# Side-chain replacements in a nanobody against TonB

The target is protein TonB from Gammaproteobacteria: MKICLLTLVLLSGGVFATDSENCDSGFPISAARQGIEGFVQLGFDISTEGKPVNIKVIKSEPEGVFDAPAICALSKWQYKPKIVNGVAVTETGVKVQLDWDLE

The starting binder is a 120-residue nanobody: QLQLVESGGGLVQPGGSLRLSCEASGFTFSIKSDAWYRQAPGKQRELVAFILSGSAKNYADSVKGRFTISRDNAKNTVYLQMNSLRPEDTAIYYCAKSDGRYYQDYGPYWGKGTPVTVSS

Predicted complex (target, then binder):
Amino acid sequence: MKICLLTLVLLSGGVFATDSENCDSGFPISAARQGIEGFVQLGFDISTEGKPVNIKVIKSEPEGVFDAPAICALSKWQYKPKIVNGVAVTETGVKVQLDWDLE
Amino acid sequence: QLQLVESGGGLVQPGGSLRLSCEASGFTFSIKSDAWYRQAPGKQRELVAFILSGSAKNYADSVKGRFTISRDNAKNTVYLQMNSLRPEDTAIYYCAKSDGRYYQDYGPYWGKGTPVTVSS
Repeated sequence: MKICLLTLVLLSGGVFATDSENCDSGFPISAARQGIEGFVQLGFDISTEGKPVNIKVIKSEPEGVFDAPAICALSKWQYKPKIVNGVAVTETGVKVQLDWDLE
Repeated sequence: QLQLVESGGGLVQPGGSLRLSCEASGFTFSIKSDAWYRQAPGKQRELVAFILSGSAKNYADSVKGRFTISRDNAKNTVYLQMNSLRPEDTAIYYCAKSDGRYYQDYGPYWGKGTPVTVSS
């Protein structure tokens, strides 16, 4: 069974700041005031130019609290592209976990 | 110019704790993340933890649950609290700052390193 795509659905989280250059990747102020900590696991691909693309939230706790700042933080990074036989290729299935601790 | 000075390293027994500090001085622009790396003798330098300017953190699997990175912006200082230390944690520990372009790369700003020895 193939799952493709519903990439559009992913944009449902797009309450976000879809304008990645202007988005806020900081600790959400209301969460900080309430002492809420958590994490987001992101899945994404790295394009041949080293840009994170197709960013998806795999898991987050608390749900929905840190998703937008996590996507924002990741979208601003540049990665080294994967090289196969001297040629840059898209790297798929990359994962990272970002944690928000108040300590 | 930006200078990074690590401190807090030393000799410790297995199971012990150390807190490393990295104090930054000098004028800086556009720093996006702080990181700790370590290099054991004969090994490549490896990432231990990073903290982004938005406070998100990441840890190498080998240190999750034992090490904590944190930052005090008022003191321009980044810390690595290392608990439950093991002989495998023996290395020179370096702090680094990145302007965000290639966060999985080193630099461009590095400290001189502080040695940590966990003797068994």

Both chains are numbered sequentially, without an antibody numbering scheme.

The site centres on a target strand, Val96 to Trp100, and a target loop, Trp77 to Lys80. The binder's CDR2 lies against the strand and also reaches target Phe27, Trp77 and Asp101, while CDR3 covers the loop.

Each design is built on and compared with the template, the best design so far. All structures, and all gains, losses and neutral effects, are computed estimates rather than measurements.

## Design 1: Lys57Trp and Ser98Phe

Together, Lys57Trp in CDR2 and Ser98Phe in CDR3 are predicted to impair binding. In the template, Lys57 makes a backbone hydrogen bond with target Asp99 and a salt bridge with target Asp101, while Ser98 has no consistent contact. Removing the charge may be costly, but the variant cannot be placed reliably and neither replacement is isolated. The template stays.

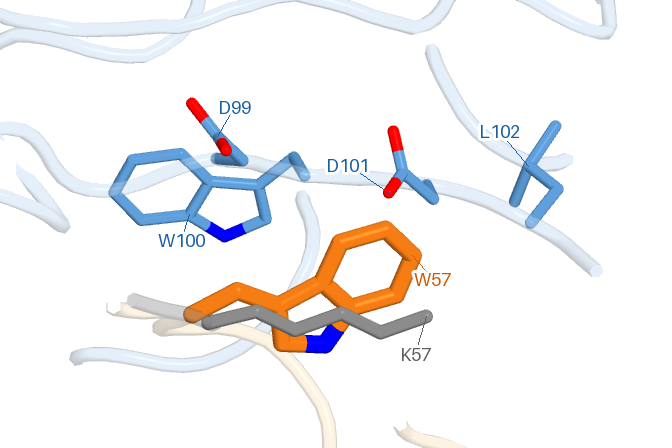
Lys57Trp, overlaid on the earlier pose, with the old side chain gray, the new one orange and target Asp99, Trp100, Asp101 and Leu102 blue. Dashes in these pictures mark polar contacts in a single prediction; some don't hold up in repeat predictions, and the text doesn't count them.

## Design 2: Arg101Lys

Arg101Lys in CDR3 is predicted to improve binding. Arginine only grazes target Gln78, whereas lysine packs against it. Since the charge is unchanged, the slimmer side chain may simply fit better. This design becomes the template.

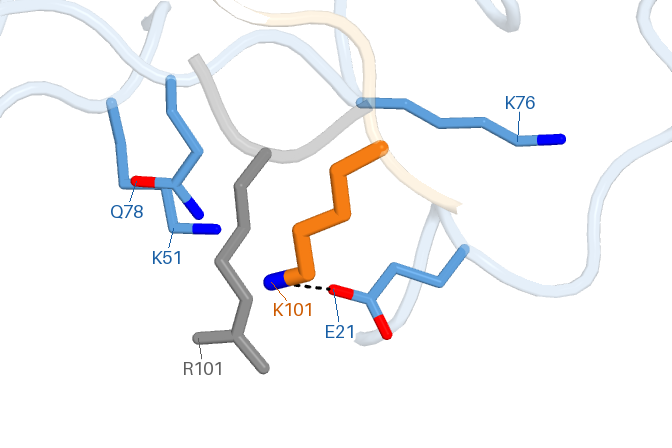
Arg101Lys near target Lys76 and Gln78, with the old binder overlaid on the new pose.

## Design 3: Ser55Gly and Tyr103Pro

Predicted binding improves with Ser55Gly in CDR2 and Tyr103Pro in CDR3. Binder position 55 remains in marginal contact with target Asp99. Tyr103 rests on target Gln78, but proline meets target Tyr79 instead, and binder Ala56 gains packing against target Leu98. Glycine frees a backbone and proline restricts one, so either could reshape its loop. Both are carried forward.

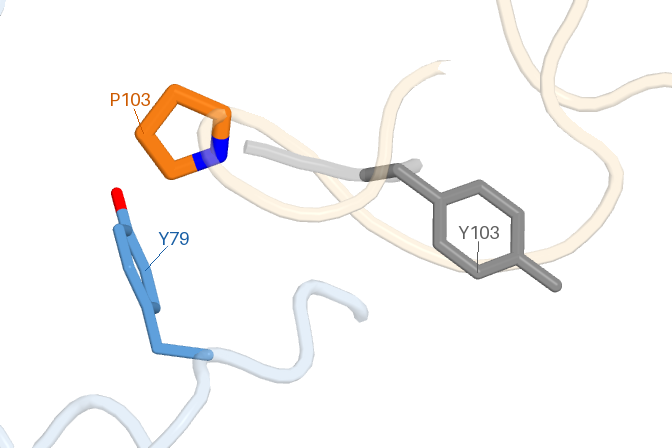
Tyr103Pro beside target Tyr79, with the old binder overlaid on the new pose.

## Design 4: Gly54Gln

The CDR2 replacement Gly54Gln is predicted to impair binding and is dropped. Glycine lightly touches target Ser25, Gly26 and Phe27; glutamine packs against that serine and hydrogen-bonds to it. Binder Pro103 gains contact with target Trp77, but binder Lys101 loses target Gln78. Accommodating a side chain here may shift the binder unfavorably.

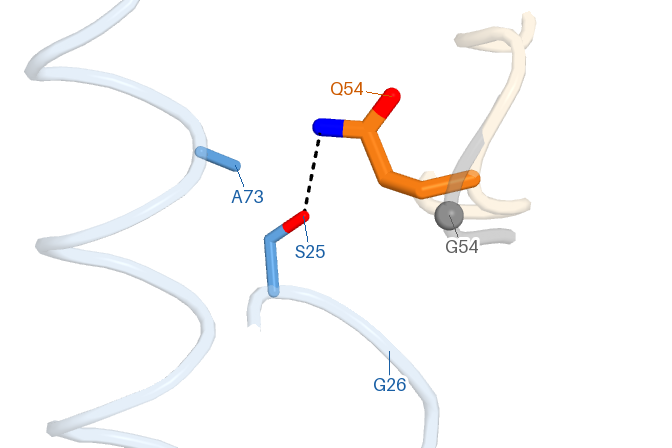
Gly54Gln with target Ser25, Gly26 and Ala73.

## Design 5: Tyr59Glu

With Tyr59Glu in CDR2, predicted binding is impaired. Tyrosine skims target Asp99 and Asp101, whereas glutamate puts a negative charge close to the first of these, suggesting repulsion. Binder Pro103 also loses its packing against target Tyr79. Tyrosine is retained.

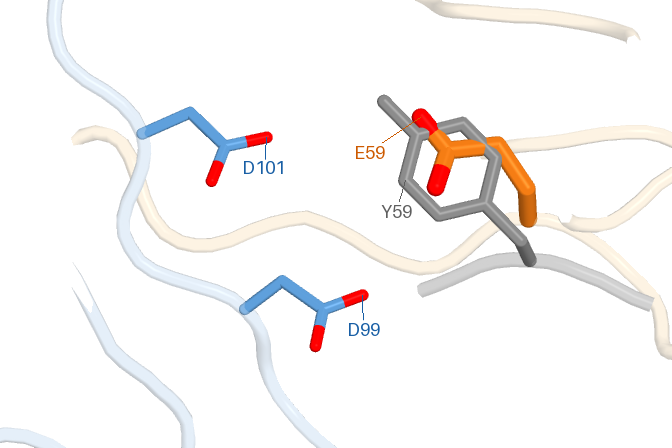
Tyr59Glu with target Asp99 and Asp101.

## Design 6: Gln104Phe

Gln104Phe in CDR3 is predicted to leave binding about the same. A hydrogen bond to the backbone of target Lys80 gives way to aromatic packing against target Trp77 and Tyr79. Binder Tyr102 and Pro103 also gain contact with target Gln78 and Trp77, respectively. The gains and the loss appear to cancel, and the template stands.

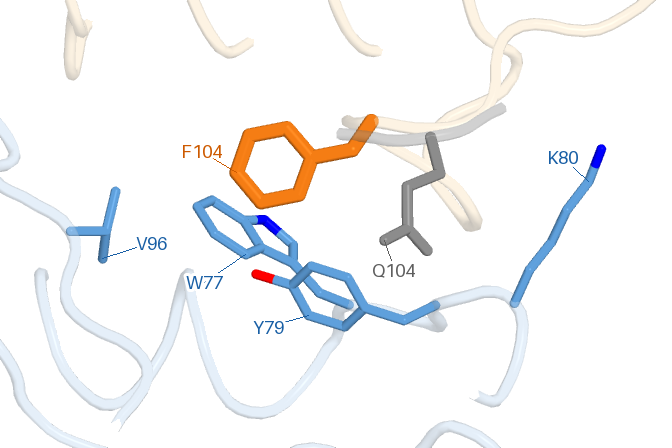
Gln104Phe with target Trp77, Tyr79, Lys80 and Val96.

## Design 7: Leu52Asn and Tyr102Phe

Combining Leu52Asn in CDR2 with Tyr102Phe in CDR3 is predicted to impair binding severely, and neither is kept. Both original residues lie against target Trp77. Asparagine makes a hydrophobic contact polar, and phenylalanine removes a hydroxyl. Either could matter, and the variant's pose is too uncertain to show what happens.

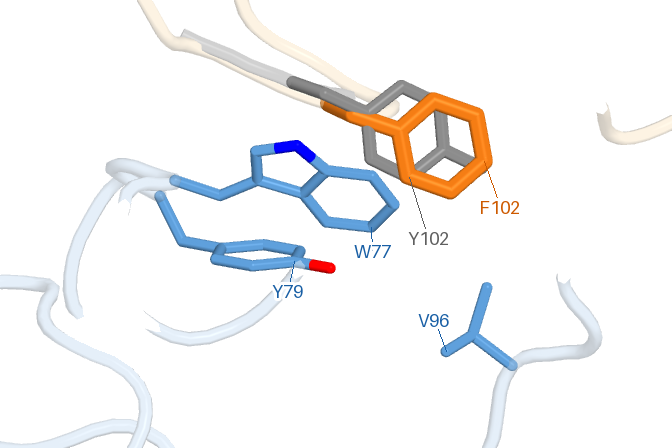
Tyr102Phe with target Trp77, Tyr79 and Val96.

## Design 8: Lys101Asp

A charge reversal in CDR3, Lys101Asp, is predicted to improve binding and enters the template. Lysine's packing against target Gln78 is exchanged for a hydrogen bond from the binder's backbone to target Trp77. Binder Pro103 moves from target Tyr79 to Trp77. Because the new bond uses the backbone, the benefit may reflect loop placement more than charge pairing.

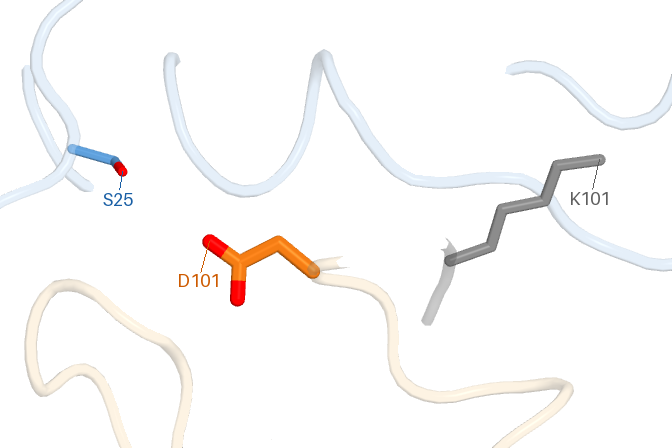
Lys101Asp and target Ser25, with the old binder overlaid on the new pose.

## Design 9: Tyr102Leu

Tyr102Leu in CDR3 is predicted to impair binding, so tyrosine stays. Both side chains contact target Trp77, leaving the difference unexplained, although a flat ring may suit tryptophan better than a branched chain does.

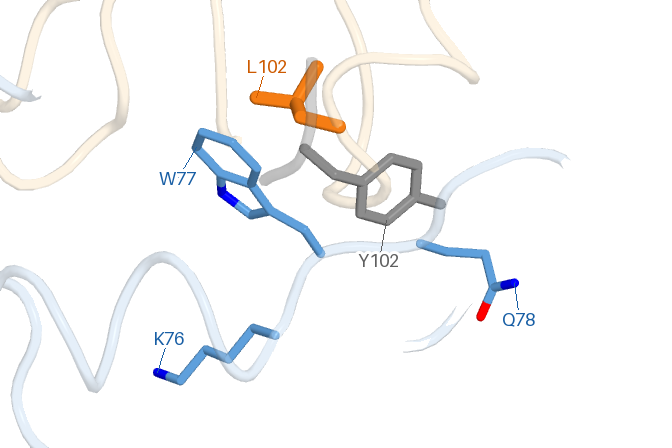
Tyr102Leu with target Lys76, Trp77 and Gln78.

## Design 10: Lys57Arg

Lys57Arg in CDR2 greatly impairs predicted binding. Lysine packs against target Asp101 and forms salt bridges with it and target Glu103. Arginine keeps the Glu103 bridge and the backbone bond with target Asp99, but holds target Asp101 only by a hydrogen bond to its backbone. The position of the charge therefore seems important, and lysine remains.

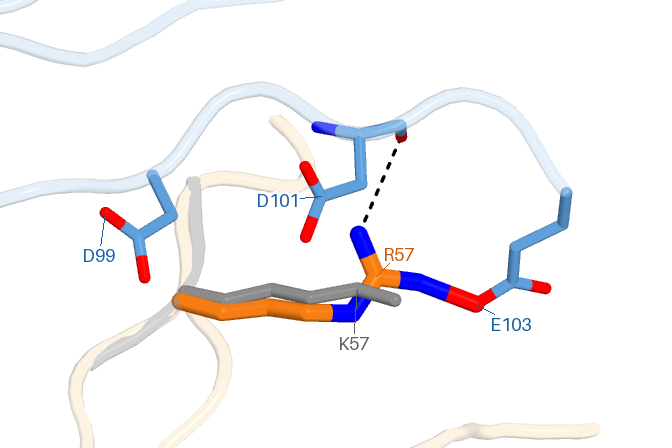
Lys57Arg with target Asp99, Asp101 and Glu103.

## Design 11: Gly54Asn and Gln104Tyr

Gly54Asn in CDR2 and Gln104Tyr in CDR3 are together predicted to impair binding sharply. Glycine's backbone hydrogen bond with target Phe27, present in this template, gives way to asparagine packing and hydrogen bonding at target Ser25. Binder position 104 stays against target Tyr79, while binder Lys57 loses packing with target Asp101. The resemblance to Gly54Gln points to position 54 without proving it responsible. Both replacements are discarded.

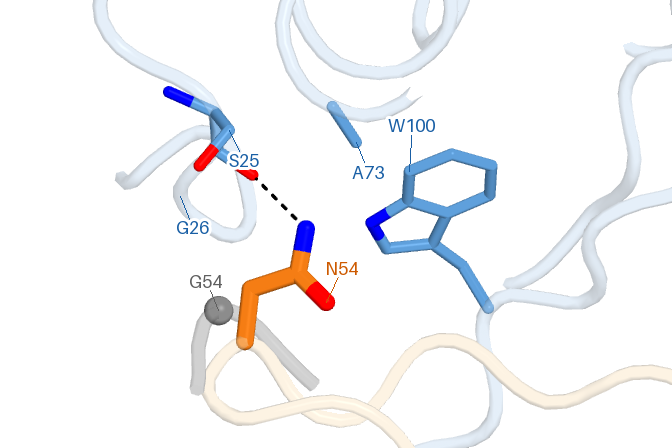
Gly54Asn with target Ser25, Gly26, Ala73 and Trp100.

## Design 12: Ala56Met

A large impairment of binding is predicted for Ala56Met in CDR2. Methionine keeps alanine's contacts with target Leu98 and Trp100 and also reaches target Ala73 in a helix. However, binder Phe50, Gly54 and Gln104 lose their respective contacts with target Leu98, Phe27 and Tyr79. The longer side chain probably wedges the surfaces apart. Alanine stays.

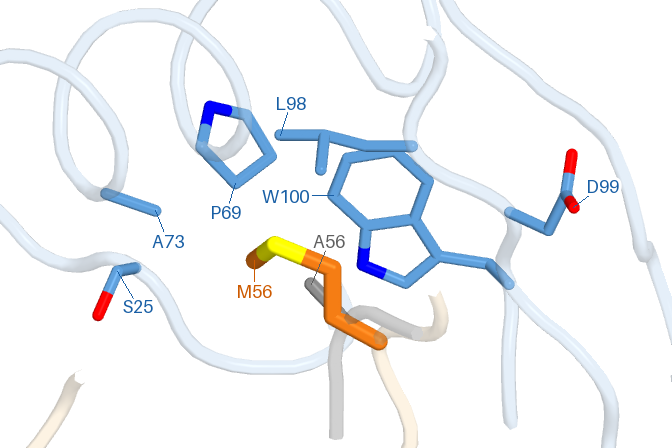
Ala56Met with target residues including Ala73, Leu98 and Trp100.

## Design 13: Gly55Glu

Gly55Glu in CDR2 is predicted to impair binding and is set aside. Glycine brushes target Asp99, and glutamate only brushes target Phe27, Asp99 and Trp100. These faint contacts give no clear cause; lost backbone freedom or added charge near an acidic patch may contribute.

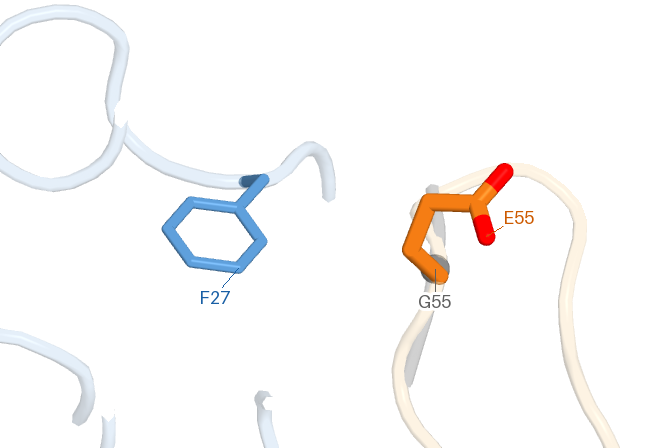
Gly55Glu with target Phe27.

## Design 14: Asp101Leu

Predicted binding is impaired by Asp101Leu in the binder's CDR3. Aspartate's backbone bond to target Trp77 is replaced by packing against target Lys76 and Trp77 and a backbone bond with target Gln78. The added contacts do not explain the decline, and aspartate is kept.

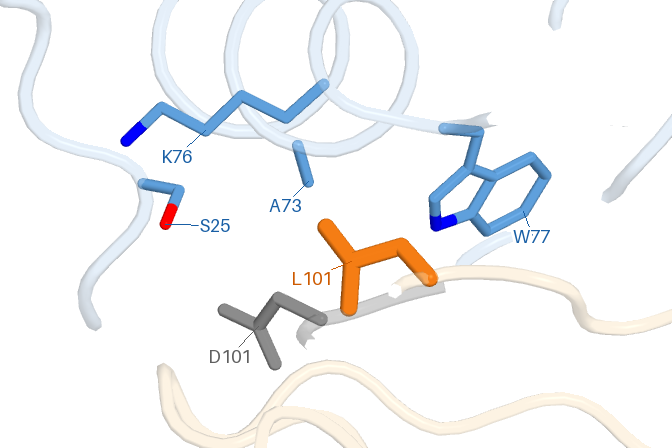
Binder Asp101Leu with target Ser25, Ala73, Lys76 and Trp77.

## Design 15: Gln104Phe

On the current template, Gln104Phe is predicted to have little effect on binding. Glutamine now rests against target Tyr79, while phenylalanine finds no lasting partner, suggesting that this packing contributes little. The template is unchanged.

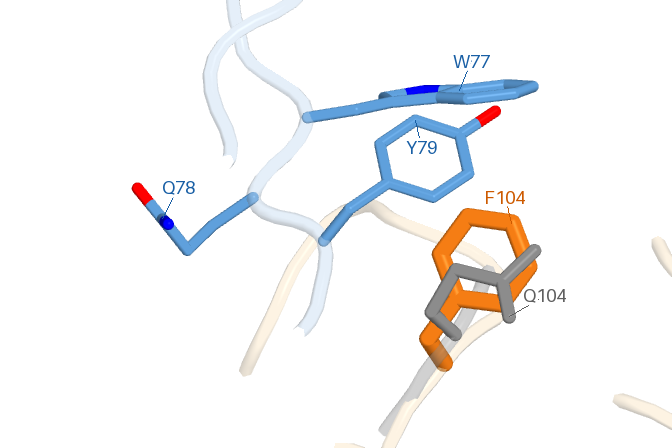
Gln104Phe with target Trp77, Gln78 and Tyr79.

## Design 16: Phe50Leu and Pro103Ala

Phe50Leu in CDR2 with Pro103Ala in CDR3 is predicted to improve binding greatly, and both enter the template. Leucine keeps phenylalanine's contact with target Trp77 but gives up target Leu98. Where proline lies against target Trp77, alanine meets target Tyr79 and forms a backbone hydrogen bond with target Gln78. Unlike proline, alanine has a backbone NH, which may help this pairing.

Elsewhere, binder Leu52, Asn58 and framework Arg71 gain contacts with target Leu98, Trp77 and Glu103, respectively. Binder Gly54, Ala56 and Tyr102 lose theirs with target Phe27, Leu98 and Trp77. The whole interface seems to resettle, and neither replacement can be credited alone.

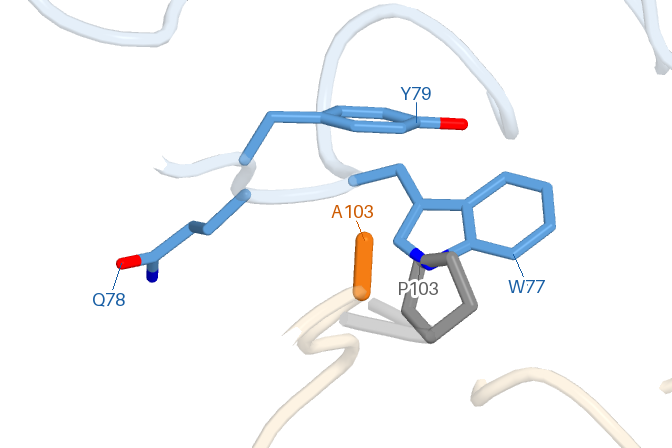
Pro103Ala with target Trp77, Gln78 and Tyr79.

## Design 17: Gln104Glu and Asp105Gln

The CDR3 pair Gln104Glu and Asp105Gln is predicted to impair binding severely. The salt bridge with target Lys80 moves from binder position 105 to 104, the hydrogen bond to that lysine's backbone disappears, and Gln105 has no stable partner. Binder Ala103 gains target Trp77, but binder Asp101 loses target Trp77 and Gln78, and binder Arg71 loses target Glu103. Moving the charge may pull the loop out of register. Neither replacement is kept.

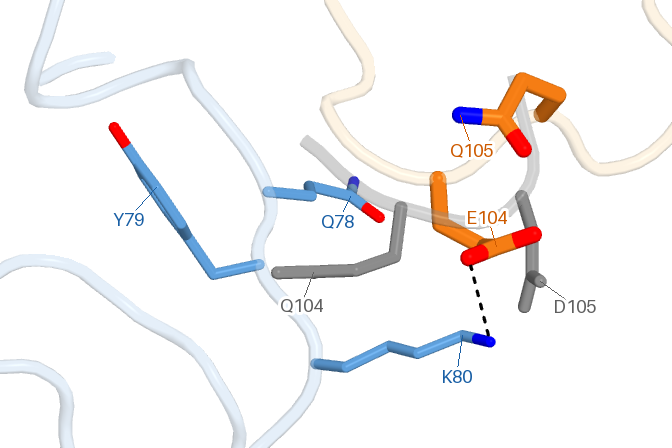
Gln104Glu and Asp105Gln with target Gln78, Tyr79 and Lys80.

## Phe50Leu, Ser55Gly, Arg101Asp and Tyr103Ala together

Design 16 is the best overall, with a confidently modelled interface and greatly improved predicted binding relative to the start.

Its sequence is: QLQLVESGGGLVQPGGSLRLSCEASGFTFSIKSDAWYRQAPGKQRELVALILSGGAKNYADSVKGRFTISRDNAKNTVYLQMNSLRPEDTAIYYCAKSDGDYAQDYGPYWGKGTPVTVSS

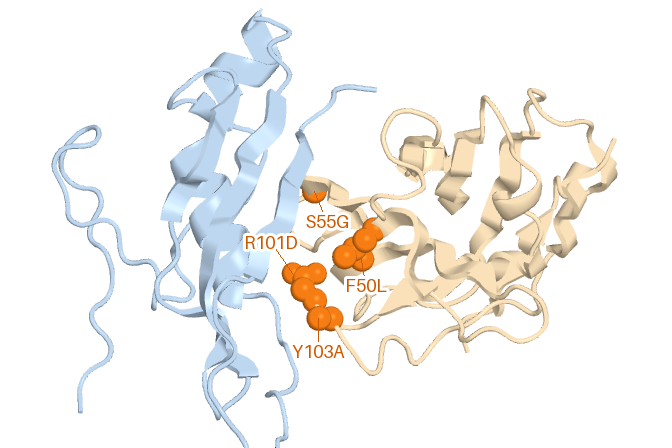
The final complex, with the target pale blue, the binder pale orange and side chains that differ from the start as orange spheres.

## What this target wants from a binder

Along the target strand and its acidic end, the predictions favor a compact CDR2: glycine at binder positions 54 and 55, alanine at 56, and lysine at 57 to pair with target Asp101. Hydrophobic binder Leu50 and Leu52 together cover target Trp77 and Leu98, while binder Asn58 bonds to the backbone of target Gln97.

Along the target loop, they favor a CDR3 with aspartate at 101, tyrosine at 102 and alanine at 103, its backbone paired with target Gln78. Binder Asp105 supplies the negative charge for target Lys80, and binder position 104 accepts glutamine or, in the templates tested, phenylalanine.

The predictions disfavor bulk at binder positions 54 and 56, glutamate at 55 or 59, arginine at 57, leucine at 101 or 102, and moving the acid from 105 to 104. A new local contact often fails to pay when it disturbs the rest of the interface.